# Shaping a minibinder against a HalX domain-containing protein

The starting design is a minibinder of 63 residues that lays two helices against its target, a HalX domain-containing protein. Every structure and outcome here is a model's prediction, and none comes from an experiment.

The target sequence: MSEDGRPRVLAVDDEPNVAKAYAIYLKEAYDVETATDGESALAAVDDSIDVVLLDRRMPDLTGDEVLRRLRDRGYDGQVALITAVDPQLDVLELDCDLYLTKPVTKADLVDAVDQLVQVGQYDGRVREQFRLAQIRVAVEAGVDPSKLATSEEYDALLERLAELSEQTEAVAELMHEETFAAAFRDLPDPSGT

The starting binder: SEMMKMYEERLEKTIIYVDWLADKLENMPDKNSPKYKFLASRYRLLRFFKFVLKFLIAVLKAQ

Here is the predicted structure of the unmutated complex.
């Protein structure tokens, strides 16, 4: 997190114009740095970077390998993969927090970074449940159902989500009508009062 | 489903308030005032609610 309390984002893409576009999209809410290759990304990431936006397909060092190395050295921040490649079963083995398929709009990117920043502040079980749920949605959208039906990794994901379902009920209780409505009490109507 | 619709409607409302509060807080000149602290507290709470609602929607879609 930066000195002014704004979350810090590293946008990694081997096409400099893409990395610049992400920085422009996010600059109103976040402090954004860019890197244009895997080695530069590895050098730039430390505990002060809250979110890494990572292209999977880069010429020297793939985003998958960058992610693996970051996790191996103990980087515990949030990582989104952003790629033109539709999700395959290999995504089930990646330790990313979010998977986005290019092209991404400004609104989609801002929403994704907002989610990642917020997830990073919560209990590890909630973080794991969120990660597995979004990975499940991504692979189900990109992978033929017959291939999913024979995947041991997909079966393990479903079992783990079932084990975590108890946490979903606890989280859902936070959205009881009275609790939800109370959060808006004494706030003016943004649409014009 | 009816539950999905409810979460999506609440998420839409929450997003509107979060975005409005973010802009308002950024433009307030006195970040130590009681008004700023109240709005900042609500901003943090509503960002948490935004996360919770997105989480619940994602879980329902995964079922």
């Amino acid at each position: 997190m930066s000195e002014d309390g704004r979350p810090r984002v590293l946008a990694v893409d081997d096409e400099p114009n893409v990395a610049k576009a992400y920085a422009i999209y996010l600059k109103e809410a976040y402090d954004v740095e860019t890197a244009t290759d895997g080695e530069s990304a590895l050098a730039a990431v430390d505990d002060s970077i809250d979110v890494v936006l990572l292209d999977r397909r880069m010429p020297d060092l793939t985003g998958d390998e960058v992610l693996r190395r970051l996790r191996d050295r103990g980087y515990d921040g949030q990582v989104a993969l952003i790629t033109a490649v539709d999700p395959q079963l290999d995504v089930l083995e990646l330790d990313c927090d979010l998977y986005l398929t290019k092209p991404v709009t400004k609104a989609d990117l801002v929403d994704a970074v907002d989610q990642l920043v917020q997830v990073g502040q919560y209990d590890g079980r909630v973080r794991e449940q969120f990660r597995l749920a979004q990975i499940r949605v991504a692979v189900e959208a990109g992978v033929d159902p017959s291939k999913l039906a024979t995947s041991e990794e997909y079966d393990a994901l479903l079992e783990r989500l079932a084990e975590l379902s108890e946490q979903t009920e606890a989280v859902a209780e936070l959205m009881h009508e009275e609790t939800f409505a109370a959060a808006f009490r004494d706030l003016p109507d943004p649409s014009g009062t | 489903s009816e539950m999905m619709k409810m979460y999506e409607e609440r998420l839409e409302k929450t997003i509107i308030y979060v975005d409005w509060l973010a802009d308002k807080l950024e433009n307030m000149p006195d970040k130590n005032s009681p008004k700023y602290k109240f709005l900042a507290s609500r901003y943090r709470l509503l960002r948490f609610f935004k996360f919770v609602l997105k989480f619940l929607i994602a879980v329902l879609k995964a079922q």

The binder's first helix runs along target Phe180, Phe184, Leu187 and Pro190. Its second helix shares that hydrophobic stretch and continues across target Met175, Tyr122 and Phe130 to Arg136. Each round makes mutations in the best design so far and is judged against it.

## R10M+F55Q+L56F

Binder Arg10 hydrogen-bonds to the backbone of target Met175 and touches Phe180. Binder Phe55 rests on target Gln129, Phe130 and Val171, and Leu56 on target Val171, Ala172 and Met175. Would R10M+F55Q+L56F mature affinity?

No, predicted affinity erodes, and we keep the starting design. The variant has no reliable placement, so lost hydrogen bonding or aromatic packing is only a guess at the cause.

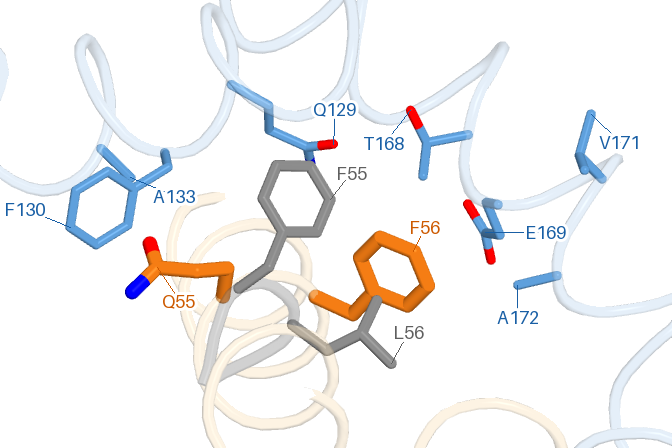
L56F and F55Q near target Gln129, Phe130 and Val171, with old side chains gray, new ones orange and target residues blue. Each close-up shows one of several predicted models, with close polar atoms joined by dashes; the text counts only contacts that most of the models share.

## F48E

Binder Phe48 lies against target Tyr122 and Leu174. Following F48E, how does binding compare?

It is predicted to be far better, and we carry F48E forward. Glu48 hydrogen-bonds to target Tyr122, although binder Leu56 loses touch with target Val171. The tyrosine hydroxyl seems better served by a well-placed acceptor than by a neighboring ring.

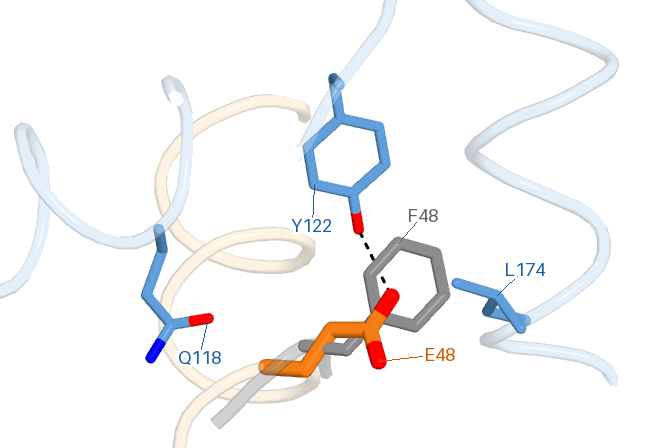
F48E beside target Gln118, Tyr122 and Leu174.

## K54R+F55Y+V59Y

Binder Lys54 forms a salt bridge with target Asp111 and touches Gln115. Phe55 covers target Val126, Gln129, Phe130 and Val171, while Val59 meets Gln129. What should we expect from K54R+F55Y+V59Y?

Binding is expected to diminish, so these are dropped. Arg54 keeps only the salt bridge. Tyr55 hydrogen-bonds to target Gln129 but leaves Val126 and Phe130, and Tyr59 shifts to target Ser165 and Thr168. The lost packing may outweigh the new bond.

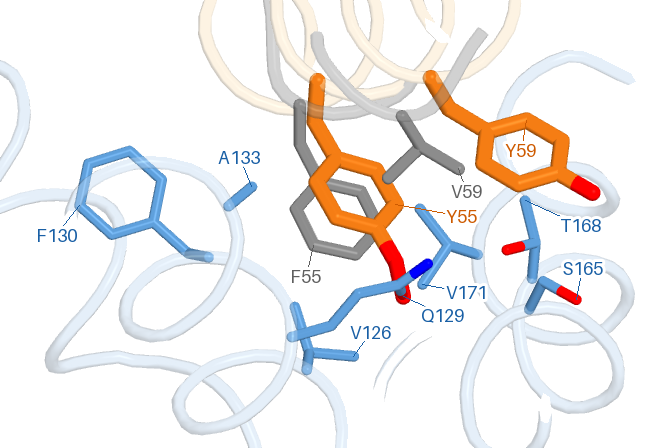
F55Y and V59Y among target Gln129, Phe130, Ser165 and Thr168.

## F38H+E48D

Binder Phe38 leans on target Leu187, and Glu48 bonds to target Tyr122. Does F38H+E48D give better affinity?

No, predicted affinity is far poorer, with no dependable pose, and both are discarded. Aspartate may be too short to reach the tyrosine, or histidine too polar for the leucine.

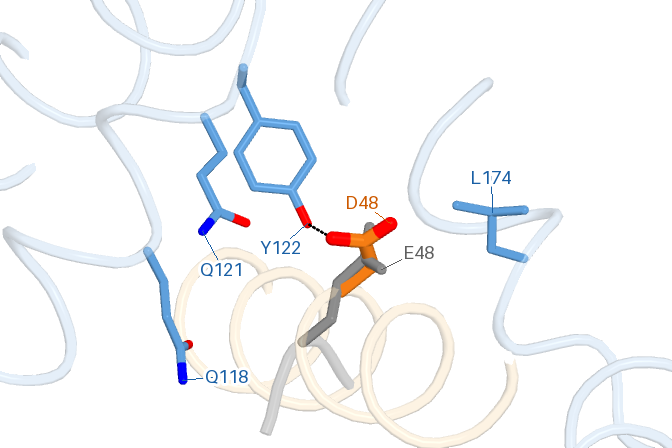
E48D with target Gln118, Gln121, Tyr122 and Leu174.

## R42Y+L53Y

Binder Arg42 hydrogen-bonds to the target backbone at Ala183 and Arg185 and lies along Leu187. Leu53 touches target Met175. Is R42Y+L53Y an affinity-maturing change?

No, modelled affinity erodes sharply, and neither stays. The binding geometry is uncertain, but tyrosine probably cannot reproduce arginine's backbone bonds, and either ring could crowd the interface.

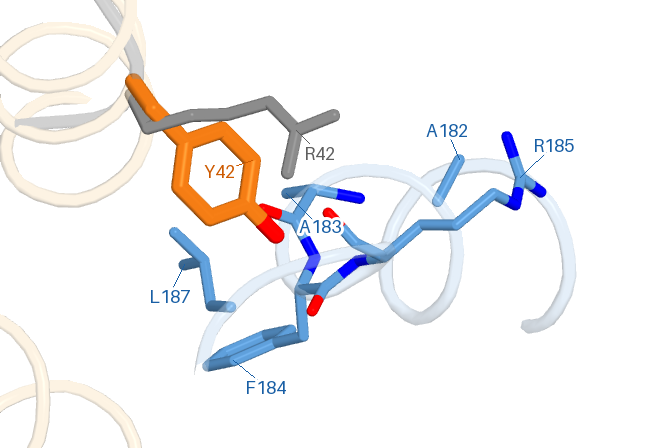
R42Y, laid onto the earlier design's pose, near target Ala183, Arg185 and Leu187.

## V59T

Binder Val59 sits against target Gln129. After V59T, how does the binder compare with the best design so far?

It is predicted to bind worse, so valine remains. Thr59 only grazes target Gln129. In this setting, trading a methyl for a hydroxyl appears to give up packing without earning a hydrogen bond.

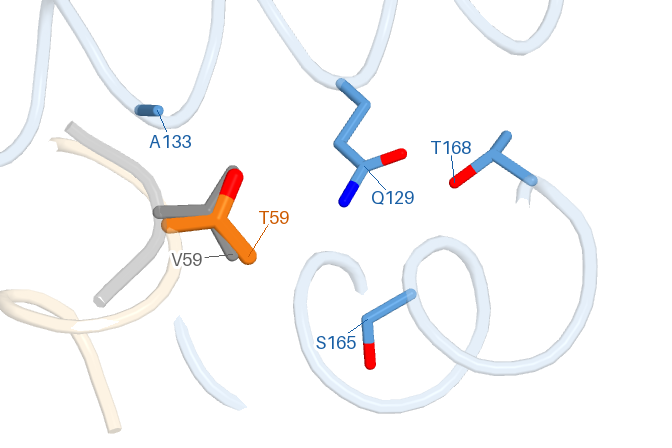
V59T near target Gln129 and Thr168.

## Y17N+V52Y+L56M

Binder Tyr17 spans target Phe184, Leu187 and Pro190. Val52 nestles among target Val171, Leu174 and Met175, and Leu56 meets target Ala172 and Met175. In short, what should Y17N+V52Y+L56M do?

It is expected to diminish binding greatly, and we leave it behind. No convincing pose emerges. Removing a ring from a broad contact and forcing one into a snug site are both plausible costs.

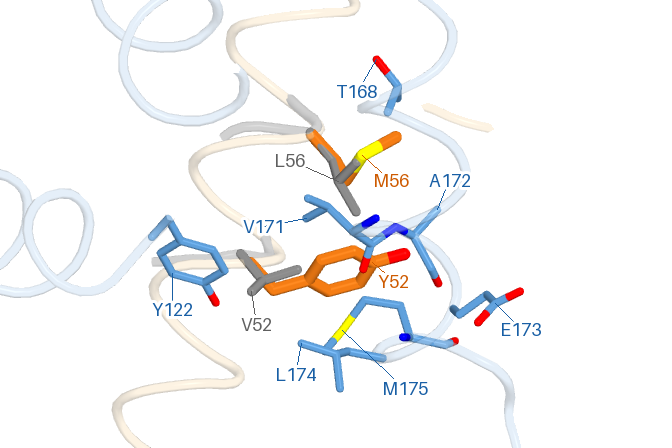
V52Y and L56M, laid onto the earlier design's pose, by target Val171, Ala172 and Met175.

## V52H

Binder Val52 still faces target Val171, Leu174 and Met175. Does V52H alone improve affinity?

No, computed affinity is far poorer, and the mutation is dropped. The binder cannot be placed with confidence, but this greasy patch likely prefers an aliphatic side chain to a polar ring.

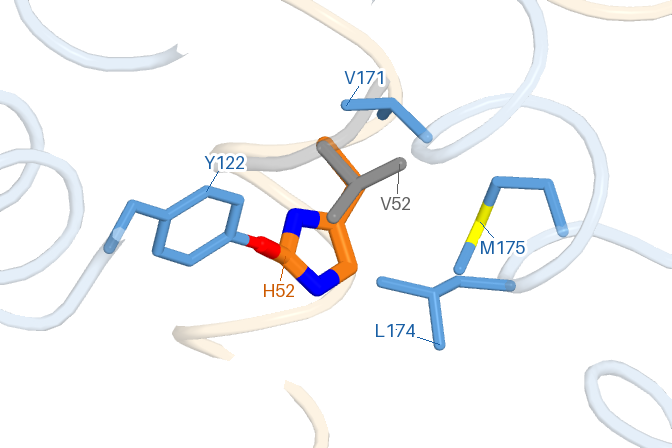
V52H among target Val171, Leu174 and Met175.

## Y17V+R42A

Binder Tyr17 covers target Phe184, Leu187 and Pro190, while Arg42 holds the target backbone nearby. Would Y17V+R42A count as affinity maturation?

No, predicted affinity erodes severely, and both original residues stay. There is no trustworthy pose to inspect. Both side chains shrink, presumably sacrificing packing and hydrogen bonds, though we cannot divide the blame.

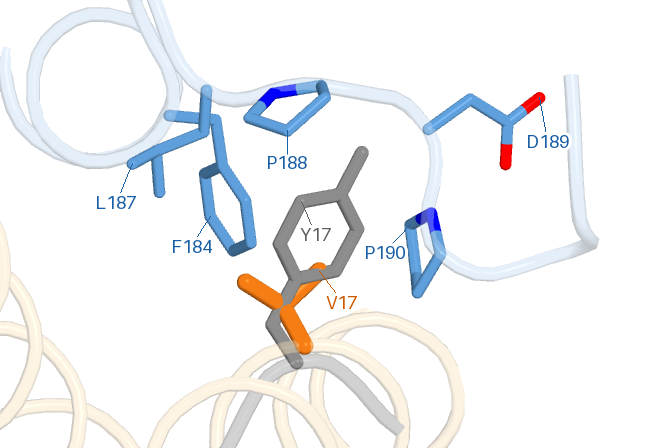
Y17V, laid onto the earlier design's pose, near target Phe184, Leu187 and Pro190.

## F55Y+A58L

Binder Phe55 contacts target Val126, Gln129, Phe130 and Val171, whereas Ala58 hardly reaches target Ala133 and Gln134. Following F55Y+A58L, where does binding stand?

It is predicted to be better, and both join F48E. Tyr55 hydrogen-bonds to target Gln129, this time keeping its hydrophobic neighbors. Leu58 reaches target Phe130, Ala133, Gln134 and Val137, and binder Ala62 gains target Ala133. Filling space and adding a bond without losing packing probably explains the pair's gain.

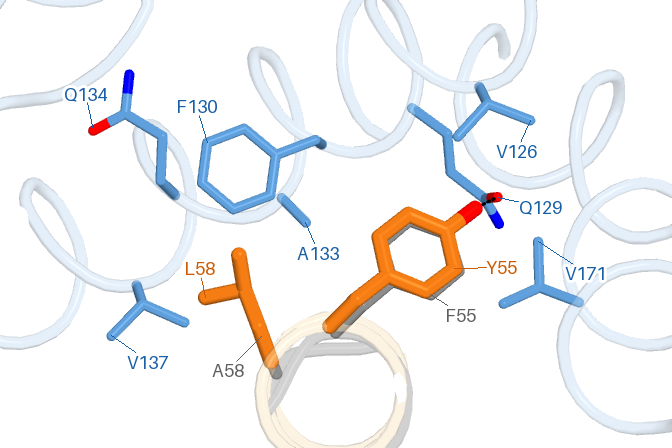
F55Y and A58L against target Gln129, Phe130, Ala133 and Gln134.

## W20F+K54Q+V59T

Binder Trp20 rests on target Pro188 and Pro190. Lys54 pairs with target Asp111 and touches Gln115, and Val59 now meets target Gln129 and Thr168. What effect should W20F+K54Q+V59T have?

It is expected to enhance binding, and all three are kept. Phe20 retains the prolines and adds target Asp189, Gln54 hydrogen-bonds to target Asp111, and Thr59 to target Thr168. Binder Leu56 and Leu60 also reach Thr168, and Lys24 reaches target Pro188, while binder Tyr7 and Val52 lose some packing.

Recall that V59T alone fares worse. Here its hydroxyl has a partner, which may matter, but the other mutations could account for the gain.

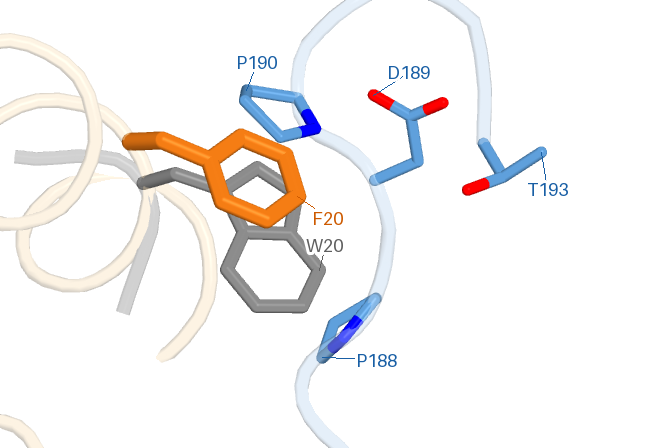
W20F beside target Pro188, Asp189 and Pro190.

## L39Y+V52I

Binder Leu39 just brushes target Leu187 and Pro188, and Val52 now touches only target Met175. Does L39Y+V52I raise affinity?

No, predicted affinity is about equal, so the pair is not adopted. Tyr39 settles onto target Leu187 and Pro188, and Ile52 stays on target Met175. Binder Leu21 gains target Leu187 while Phe20 loses target Asp189, so the changes may cancel.

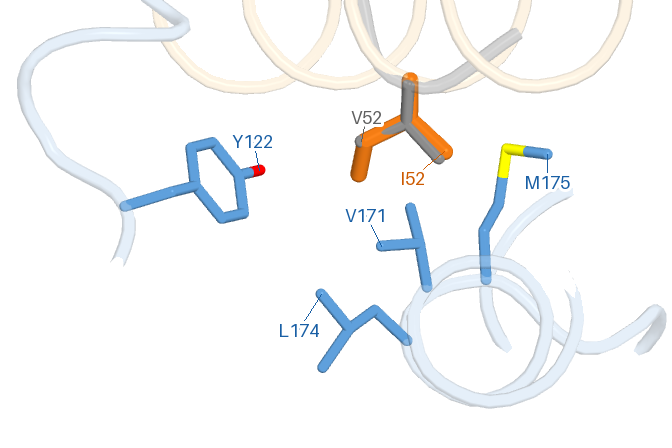
V52I near target Val171, Leu174 and Met175.

## E26Y+L46S

Binder Glu26 has no lasting target contact, while Leu46 presses on target Phe184. Would E26Y+L46S mature affinity?

No, computed affinity falls steeply, and both are dropped. Tyr26 finds no steady partner, and Ser46 scarcely reaches target Phe184, which also loses binder Lys13 while gaining Thr14. The small polar serine is the likelier culprit, though it is not tested alone.

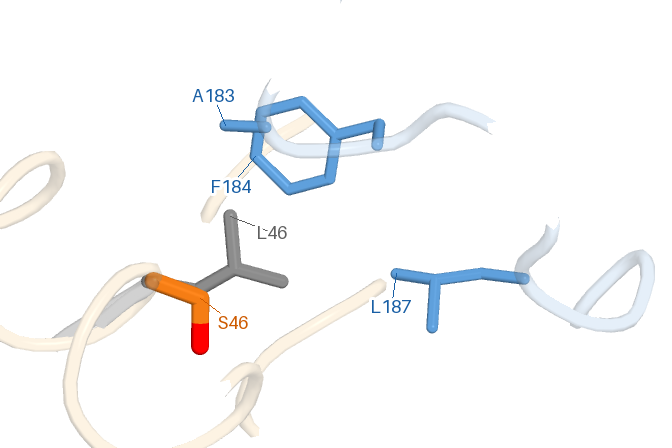
L46S with target Ala183, Phe184 and Leu187.

## L53H

Binder Leu53 lies against target Met175. Following L53H, how does the binder compare?

It is predicted to bind far worse, so leucine stays. His53 touches target Met175 and Phe180, and Glu48 adds packing against target Tyr122. However, binder Arg42, Phe51 and Tyr55 lose packing against target Ala183, Gln115 and Val171, respectively. With these neighbors, histidine may disturb the wider fit.

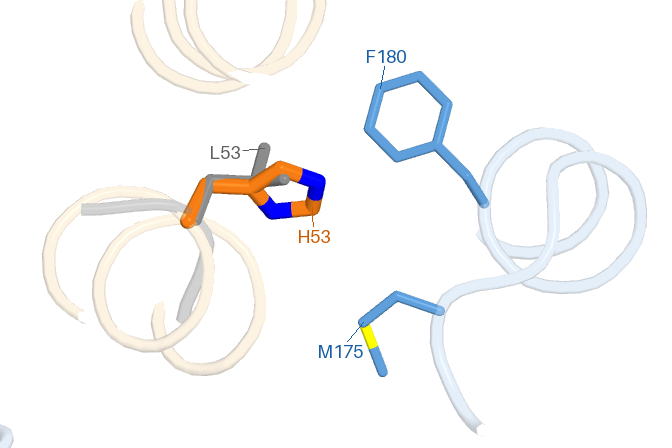
L53H beside target Met175 and Phe180.

## F49I+T59Y

Binder Phe49 sits among target Met175, Thr179, Phe180 and Ala183. Thr59 touches target Gln129 and bonds to Thr168. What do we expect of F49I+T59Y?

Binding is expected to diminish greatly, and neither is kept. Ile49 holds only target Met175 and Phe180. Tyr59 touches target Thr168 without the hydrogen bond, and binder Leu56 and Leu60 lose that residue. One site probably ends up underfilled and the other crowded.

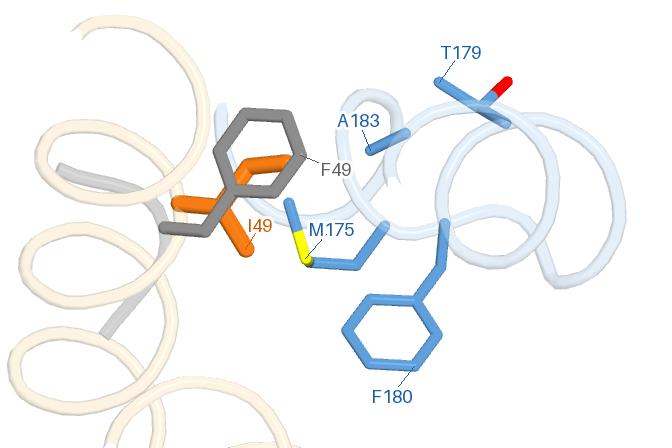
F49I among target Met175, Thr179, Phe180 and Ala183.

## V52I+L53H

Binder Val52 and Leu53 both touch target Met175. Does V52I+L53H give better affinity than the best design so far?

Yes, predicted affinity is better, and both are carried forward. Ile52 keeps target Met175, and His53 contacts it along with target Phe180.

Since L53H alone fares far worse in the same background, Ile52 changes how histidine is tolerated. The earlier losses elsewhere do not recur. Perhaps the extra carbon adjusts the seating around Met175, but the local contacts do not explain the reversal.

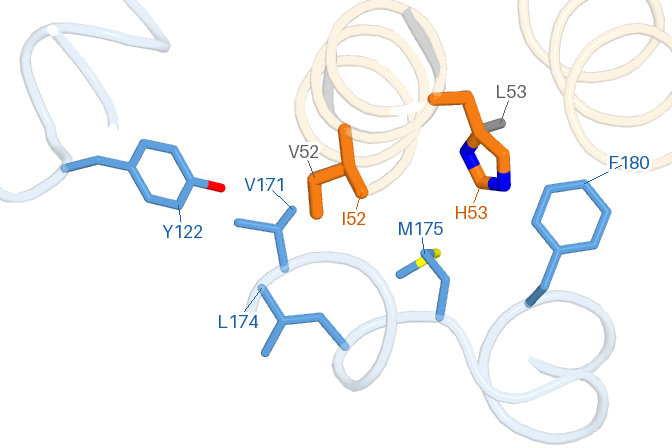
V52I and L53H around target Met175 and Phe180.

## L58H

Binder Leu58 lies across target Phe130, Ala133 and Gln134. Is L58H affinity-maturing?

No, modelled affinity erodes sharply, and leucine remains. His58 hydrogen-bonds to target Gln134 but abandons Phe130 and Ala133, while binder Glu48 and Gln54 lose their hydrogen bonds. A new polar contact apparently cannot repay those losses.

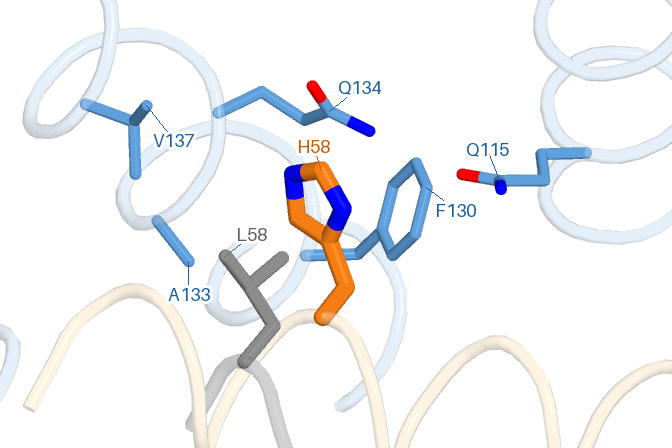
L58H near target Phe130, Ala133 and Gln134.

## E26Q+T59N

Binder Glu26 now sits near the like charge of target Glu28, while Thr59 touches target Gln129 and bonds to Thr168. Following E26Q+T59N, how does binding compare?

It is predicted to be far worse, and both are discarded. Gln26 makes no steady contact, and Asn59 merely skims target Ala133, Leu161 and Thr168. Binder Lys50 gains a salt bridge to target Asp114, but Glu48 loses its bond to target Tyr122. Losing threonine's fit probably outweighs any relief from repulsion.

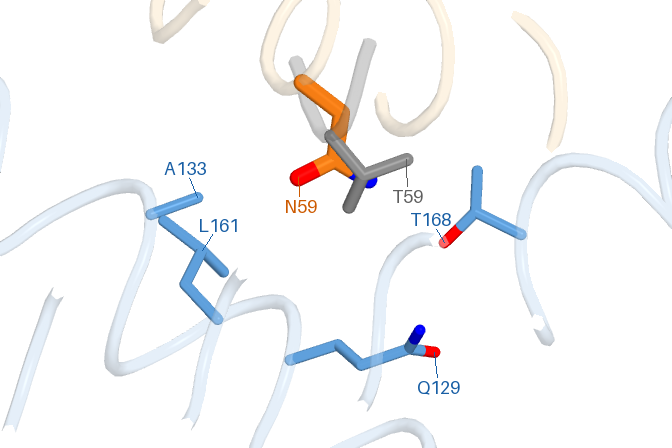
T59N with target Gln129, Ala133, Leu161 and Thr168.

## What this target wants

The best design overall carries W20F+F48E+V52I+L53H+K54Q+F55Y+A58L+V59T. It is predicted to bind far better than the start, with a confidently modelled interface.

Its sequence: SEMMKMYEERLEKTIIYVDFLADKLENMPDKNSPKYKFLASRYRLLREFKFIHQYLILTLKAQ

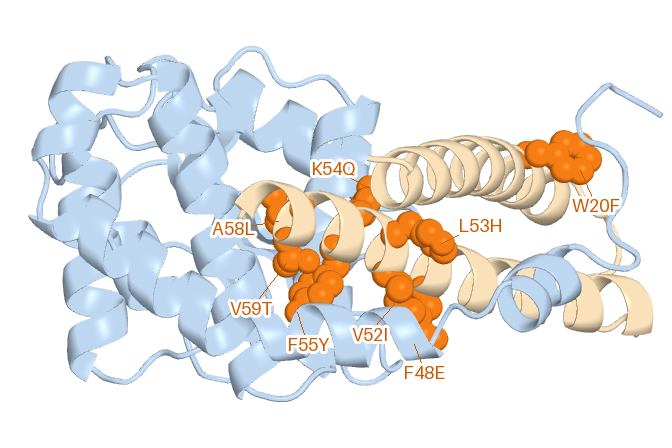
The whole final complex, with the target pale blue, the binder pale orange and side chains that differ from the start as orange spheres.

The predictions favor hydrophobic cover from target Met175 to Pro190: aromatic rings at binder positions 17, 20, 38 and 49, leucine at 46 and a branched aliphatic residue at 52. Binder Phe51, Tyr55 and Leu58 extend that cover around target Phe130. Much of this evidence comes from combined mutations, so individual contributions remain uncertain.

They also favor polar groups that reach a definite partner. Binder Arg42 holds the target backbone, while Glu48, Gln54, Tyr55 and Thr59 bond to target Tyr122, Asp111, Gln129 and Thr168, respectively. Glu48 is the clearest single gain.

The predictions argue against polar rings at binder positions 52 and 58, tyrosine or asparagine at 59, and smaller side chains at 17, 46 and 49. Binder His53 is favored only alongside Ile52, and Thr59 only in company with other changes, so judge each side chain together with its neighbors.